# Changing a minibinder against a mycobacterial acetyltransferase

The target is an acetyltransferase from Mycobacterium.

Target sequence: MAVDGSAIRGLATTGLSRDTELSNFGELRAIYVDPEHVCTGVGRLLMTAARERLWRVGVTAAVLWVLDGNARARRFYERDGWNFDGTRRTEIIGDTPVDQMRYRCSLT

Starting binder: SKLREELMKRLFALFETYEETKSVKKVRKQAEKVVKEFEKKATPFQIKVLKALFERLIETLEKEPEKYLEAFEWVAERIGIIFN

The predicted pose of the binder on its target:
């Protein structure tokens, strides 16, 4: 999986889950939308394509990580069928703790 | 967000600079310019993390250049989380 460097309408990247306890899960690793298209449904289209890609490779559930303090992103994912699964992580980047929440979505 | 999209474009430009020149020095200078331009646009938390992401990127380019694709992907993923 590669980062899409063409800065057009948006990007979604996916792969298999890197969490050892989540067998046969997919992961949505990044999704972002061109600011000019944020409220136009592009985010939902990218999310749908990402879920279809994961479903086609045989996974039936997926996870993503979202910043704890980002209520807008959490609402976006919740409206798209993702739910907080109770798992949190704190990633230390430099000397800064970055608190993240794991969300799950059924792909069936 | 528009800020996230702008930052992703700048990250891609850093990637292209590295692929074209293999010059860590040029990438470092561009990264420093990006941070400076975003200091008044982003929150203090976002800037602090961005600086650390770029420092980690530069360190990888200097010490483990064969892993540069992973390093750029790692930064892009965290930008997506932090600037979401």
């Amino acid at each position: 999986m590669a980062v899409d460097g063409s800065a057009i309408r948006g990007l979604a990247t996916t792969g298999l889950s890197r969490d050892t306890e989540l067998s046969n899960f997919g992961e949505l690793r990044a999704i972002y939308v061109d600011p000019e298209h944020v409220c136009t449904g592009v985010g939902r289209l990218l999310m749908t394509a990402a879920r279809e890609r994961l479903w086609r490779v045989g996974v039936t559930a997926a996870v993503l990580w979202v910043l704890d303090g980002n209520a807008r992103a959490r609402r976006f994912y919740e409206r798209d069928g993702w739910n907080f699964d109770g798992t949190r992580r704190t990633e230390i980047i430099g000397d800064t703790p970055v608190d993240q929440m794991r969300y799950r979505c059924s792909l069936t | 967000s528009k800020l996230r999209e702008e930052l992703m474009k700048r990250l891609f430009a850093l990637f292209e600079t590295y692929e074209e020149t293999k010059s860590v020095k040029k990438v470092r200078k561009q990264a420093e310019k990006v941070v400076k331009e975003f200091e008044k646009k982003a929150t203090p938390f976002q800037i602090k993390v961005l600086k650390a992401l770029f420092e980690r990127l530069i360190e990888t380019l200097e010490k483990e250049p064969e892993k540069y694709l992973e390093a750029f992907e790692w930064v892009a993923e965290r930008i997506g989380i932090i600037f979401n």

All structures and outcomes here are computed, not measured in an assay.

## Round 1: K2->L/G80->N

Given K2->L/G80->N, is the starting binder predicted to hold the target more firmly?

Yes, more firmly. Neither original residue has a steady contact. Now L2 in helix 1 rests on target P35, while N80 in helix 4 meets target A30 and hydrogen-bonds to the backbone of I31. Either the nonpolar contact or the amide's bond could explain the gain. This variant becomes the current lead.

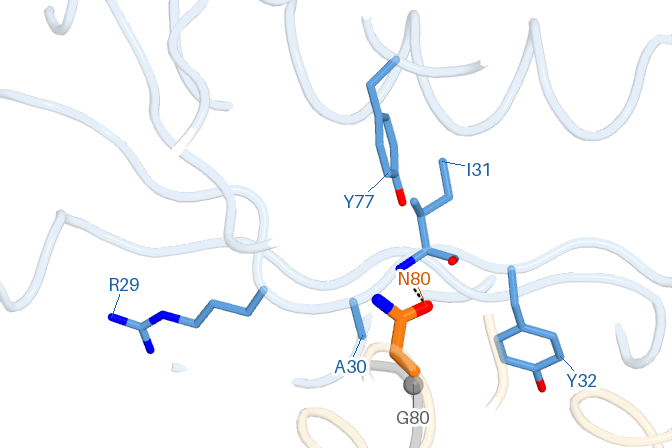
G80->N, with the old residue gray, the new one orange, and target R29, A30, I31, Y32 and Y77 blue. The close-ups each come from a single predicted structure, whose polar contacts are dashed; the text goes by what most predictions agree on, which may be fewer bonds.

## Round 2: K9->M

Is predicted binding with K9->M better than, worse than or the same as the current lead's?

About the same. The helix 1 lysine has no regular partner, whereas methionine lies against target Y32 and P35. That extra nonpolar contact brings no evident benefit, so K9 stays.

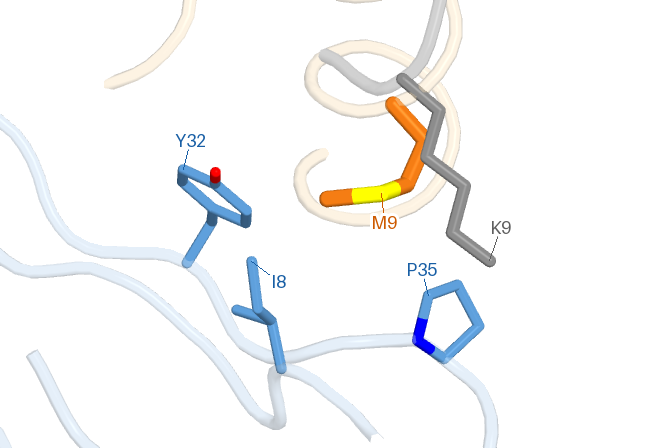
K9->M beside target I8, Y32 and P35.

## Round 3: L2->K/L53->P/E73->H

Relative to the current lead, is L2->K/L53->P/E73->H expected to raise or lower binding?

Lower it, most likely. Beforehand, binder L2 touches target P35, L53 touches target I93, and E73 grazes target M1. Afterward, the binder cannot be placed reliably. Proline may disrupt helix 3, though its effect cannot be separated from the others. All three changes are dropped.

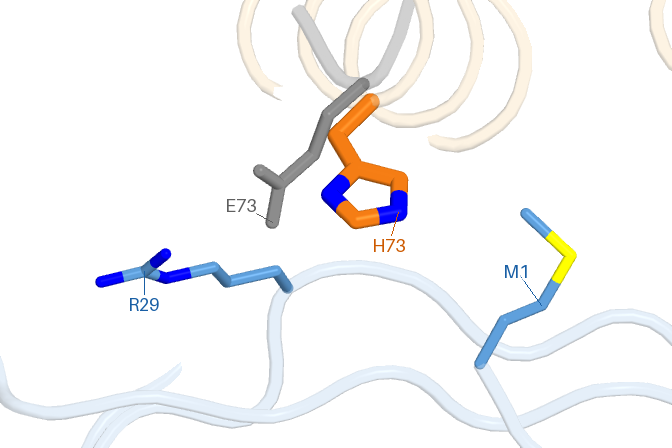
E73->H with target M1 and R29.

## Round 4: E5->R

Say E5->R goes into the binder: gain, loss or no real change in modelled binding?

A loss. Glutamate in helix 1 fits against target V33, D34 and P35 and hydrogen-bonds to the V33 backbone. Arginine touches Y32 instead, and binder N80 also loses its bond to target I31. The longer side chain probably fits poorly, even though its charge might seem to suit D34. E5 stays.

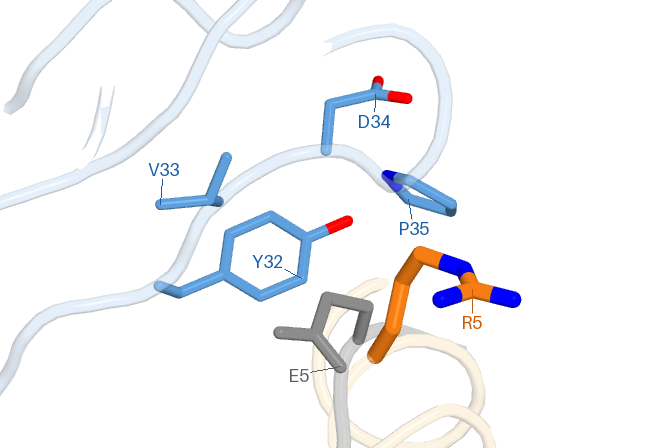
E5->R alongside target Y32, V33, D34 and P35.

## Round 5: M8->Y

Is the M8->Y variant predicted to bind more tightly than the current lead?

No, predicted binding is essentially unchanged. Methionine in helix 1 already leans on target Y32, and tyrosine reaches I31 as well. There appears to be room for a ring but little reward for one, so M8 remains.

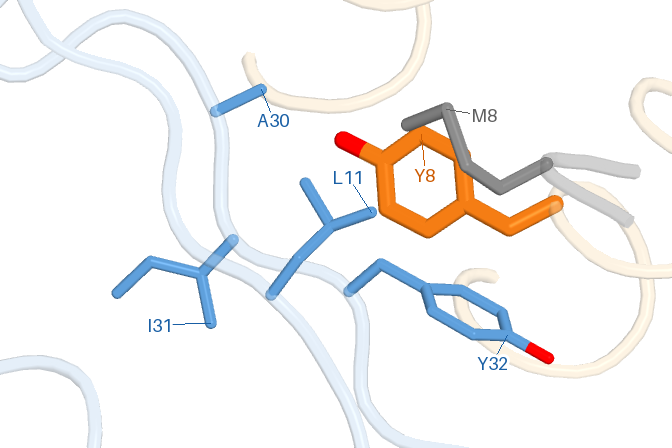
M8->Y near target L11, A30, I31 and Y32.

## Round 6: I82->V

Does I82->V gain or lose computed affinity compared with the current lead?

It gains. Isoleucine in helix 4 sits against target V98, while the smaller valine only brushes L67 and V98. Elsewhere, binder R78 comes into contact with target I93. Trimming the side chain may let the helix settle more favorably, since valine's own contacts hardly explain the gain. V82 is carried forward.

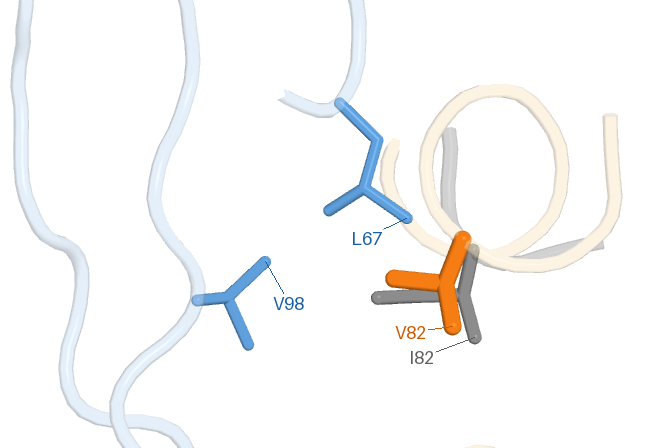
I82->V next to target L67 and V98.

## Round 7: F45->Y/L53->M/A76->L

With F45->Y/L53->M/A76->L, is the binder expected to grip the target more firmly?

Yes, far more firmly. In helix 3, F45 contacts target L67, T96 and V98; tyrosine keeps T96 and hydrogen-bonds to the P97 backbone, presumably through its added hydroxyl. M53 touches target I93 more lightly than leucine does. In helix 4, A76 scarcely reaches target M1 and A30, whereas leucine sits squarely against A30.

Elsewhere, binder R4 gains a bond to the target's I31 backbone, and binder V49 and W74 reach target V98 and I93 respectively, while binder F12 leaves target L11. No single change can claim the credit, and all three enter the current lead.

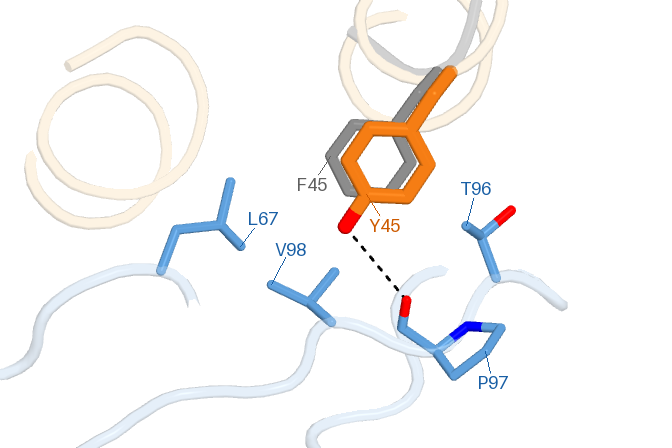
F45->Y with target L67, T96, P97 and V98.

## Round 8: V49->A/M53->V/R78->Y

For predicted binding, is V49->A/M53->V/R78->Y better, worse or level with the current lead?

Far worse. In the lead, binder V49 nestles among target I93, T96 and V98, and M53 skims I93. Binder R78 touches I93 too and forms a salt bridge with target E91, despite the like-charged R89 nearby. The variant has no dependable placement. Losing nonpolar bulk, the salt bridge or both could be responsible, and the changes are discarded.

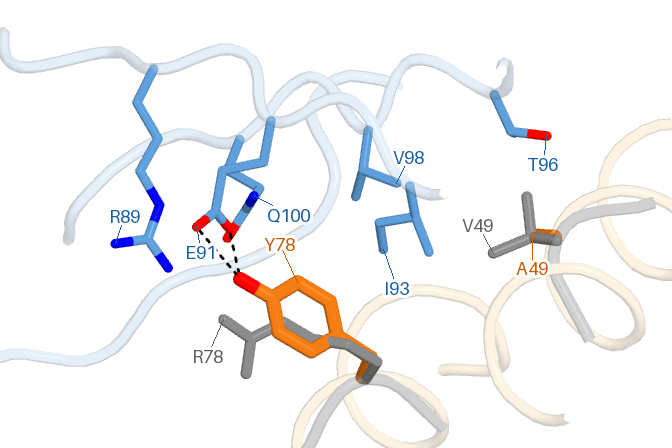
R78->Y and V49->A amid target R89, E91, I93, T96, V98 and Q100.

## Round 9: R4->A/A52->G/N84->G

Should R4->A/A52->G/N84->G be expected to raise or lower binding against the current lead?

Neither; it likely stays about level. Binder position 4 gives up its bond to the target's I31 backbone. Alanine's contact with target I93 fades to G52 brushing I93 and G94, and binder K48 loses its salt bridge to target D95. At the binder's tail, G84 keeps the backbone bond to target N70 but loses asparagine's bond to Y77. The lost contacts seem dispensable, at least in this combination. The lead stands.

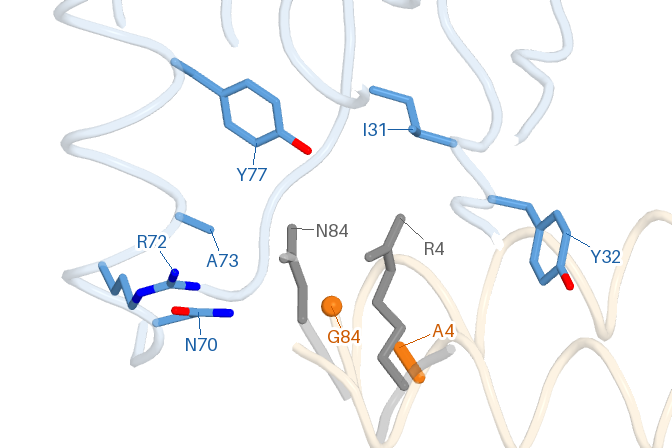
N84->G and R4->A with target I31, Y32, N70, R72, A73 and Y77.

## Round 10: R4->M/N80->I

Suppose the binder carries R4->M/N80->I: is the prediction a gain, a loss or no real change in binding?

A large loss. Both positions stop hydrogen-bonding to the target's I31 backbone. M4 lies on target Y32, and I80 keeps A30 while also touching I31 and Y32. Binder L2 slips off target P35, and binder E5 off Y32 and V33. Since round 9 tolerates losing R4, suspicion falls on the missing N80 amide, or on losing both bonds together. Neither change is kept.

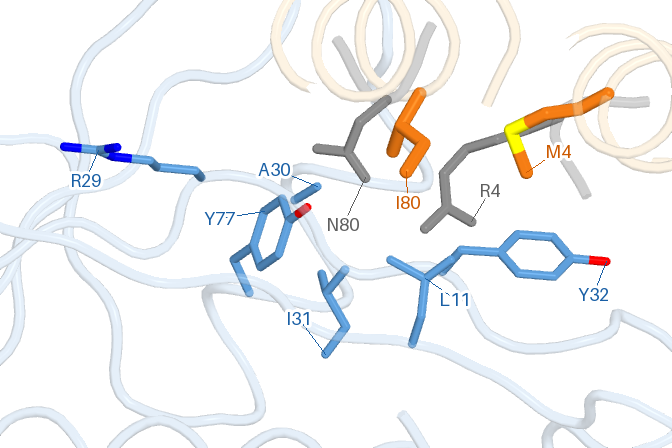
N80->I and R4->M near target L11, R29, A30, I31, Y32 and Y77.

## Round 11: F12->K/L76->N

As modelled, does F12->K/L76->N bind more tightly than the current lead?

No, modelled binding is weaker. F12 in helix 1 rests against target Y32, but lysine finds no lasting partner. Binder L76 covers target A30, whereas asparagine merely grazes M1, A30 and Y32. Binder R78 also parts from target I93. One or both sites probably prefer a nonpolar side chain, and F12 and L76 remain.

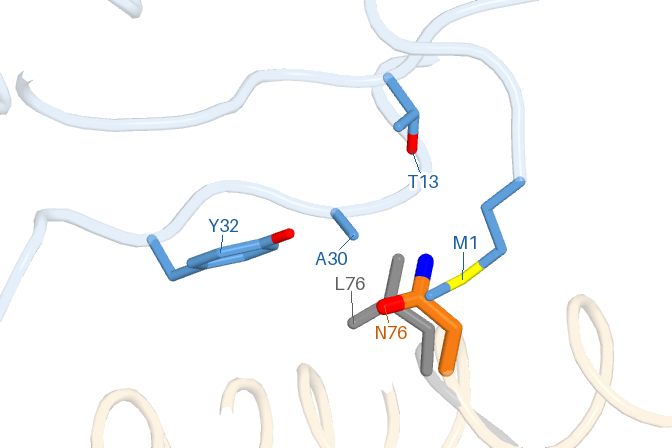
L76->N beside target M1, T13, A30 and Y32.

## Round 12: V49->R

Compared with the current lead, does V49->R gain or lose predicted affinity?

It loses a great deal. Valine in helix 3 fits against target I93, T96 and V98, and with arginine no trustworthy bound arrangement emerges. A long, charged side chain plausibly cannot be accommodated in this largely nonpolar patch. V49 stays.

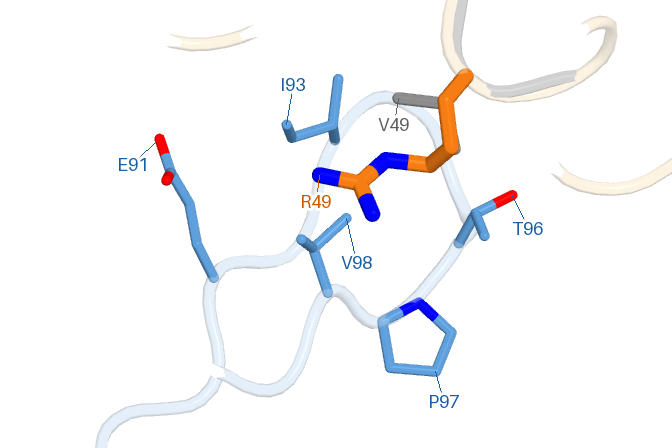
V49->R laid onto the earlier design's pose, with target E91, I93, T96, P97 and V98.

## Round 13: E5->N

If the binder takes E5->N, is its predicted hold on the target firmer?

Yes, firmer. In the current lead, E5 touches target Y32, V33, P35 and V38 but no longer shows its earlier backbone bond. Asparagine gives up P35, keeps the rest and hydrogen-bonds to the V33 backbone. A short, neutral amide, able to donate or accept a hydrogen bond, may suit this spot better. N5 is carried forward.

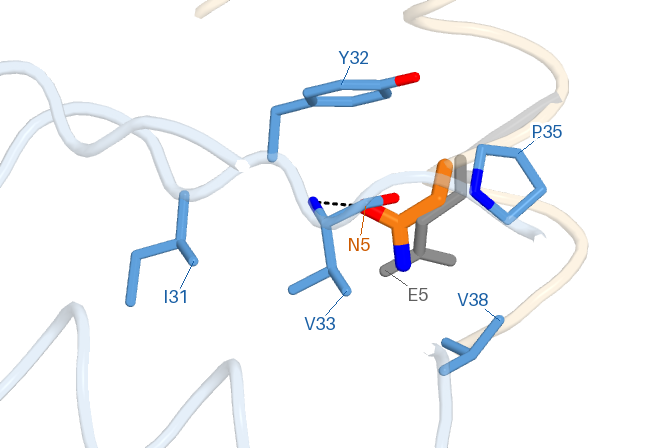
E5->N alongside target I31, Y32, V33, P35 and V38.

## Round 14: N5->V

Is computed binding better, worse or the same when the current lead takes N5->V?

Far worse. Valine retains target Y32 and V38 and picks up P35, but loses V33 and its backbone bond. Binder E6 also comes away from target P35. Valine is close to asparagine in size but its side chain cannot hydrogen-bond, which suggests that the bond matters. N5 stays.

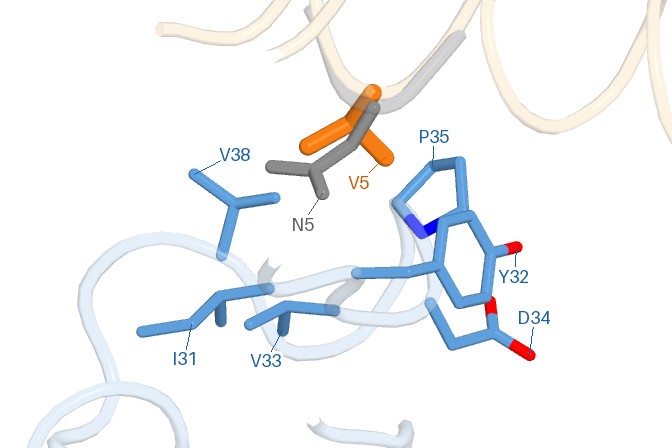
N5->V with target I31, Y32, V33, D34, P35 and V38.

## Round 15: F15->Y

Is F15->Y expected to raise or lower binding relative to the current lead?

Neither, most likely. This helix 1 position has no consistent target contact with either ring, so the added hydroxyl apparently has nothing to engage. F15 remains.

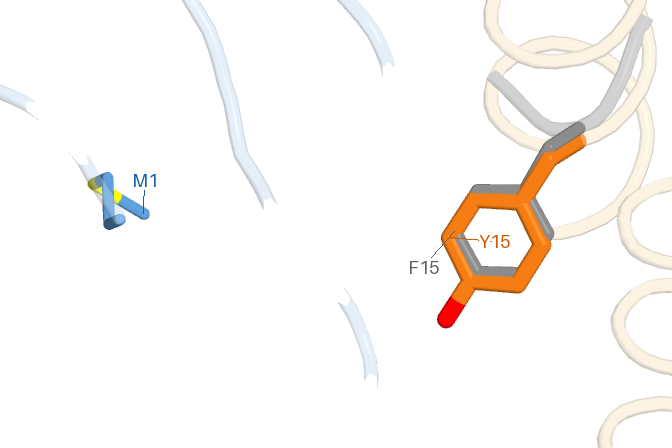
F15->Y shown with target M1.

## Round 16: R4->H/F12->E

Say R4->H/F12->E is introduced: gain, loss or no real change in predicted binding?

A loss. Histidine preserves arginine's bond to the target's I31 backbone and adds contact with Y32. Glutamate replaces phenylalanine's packing against target Y32 with a hydrogen bond. Binder K9 gains a salt bridge to target D34, while binder M8 loses target I31. Together with round 11, this hints that the F12 ring is valuable, though neither round isolates it. Both changes are dropped.

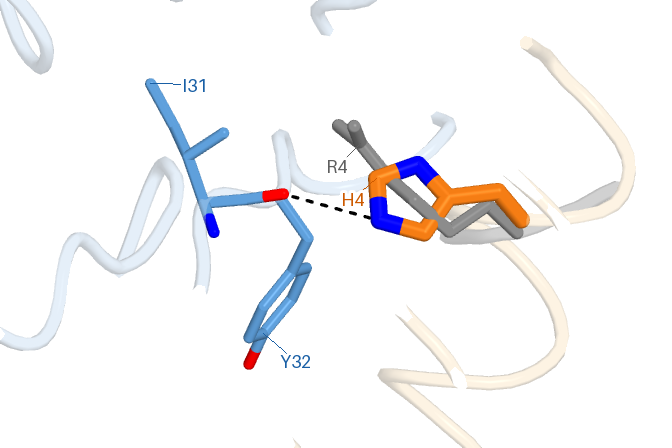
R4->H next to target I31 and Y32.

## Which design comes out best?

The round 13 design, carrying K2->L/E5->N/F45->Y/L53->M/A76->L/G80->N/I82->V, is predicted to bind far better than the start, and its interface is modelled with confidence.

Final binder: SLLRNELMKRLFALFETYEETKSVKKVRKQAEKVVKEFEKKATPYQIKVLKAMFERLIETLEKEPEKYLEAFEWVLERINIVFN

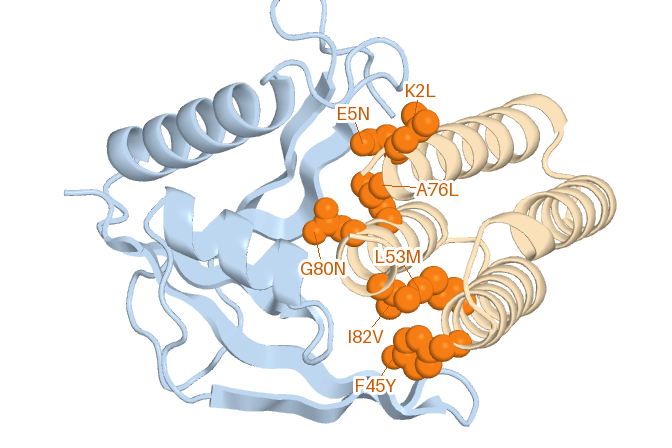
The whole final complex, with the target pale blue, the binder pale orange and side chains that differ from the start as orange spheres.

## What does this target want from a binder?

Along target A30 to V38, the predictions favor backbone hydrogen bonds surrounded by nonpolar contacts. Asparagine at binder position 5, bonding to target V33, has the most direct support; asparagine at 80, bonding to I31, is supported by combined changes. So are binder L2, F12 and L76, against target P35, Y32 and A30 respectively.

Along target I93 to V98, they favor a compact nonpolar residue such as valine at binder position 49, and valine over isoleucine at 82. Binder Y45, bonding to the target's P97 backbone, and R78, pairing with target E91, look worth keeping, though neither is tested alone.

The predictions disfavor arginine at binder position 49 and arginine or valine at 5. Less certainly, they argue against proline at 53, charge at 12, a polar residue at 76 and a nonpolar one at 80. Simply adding contact at 8 or 9 brings no clear predicted gain.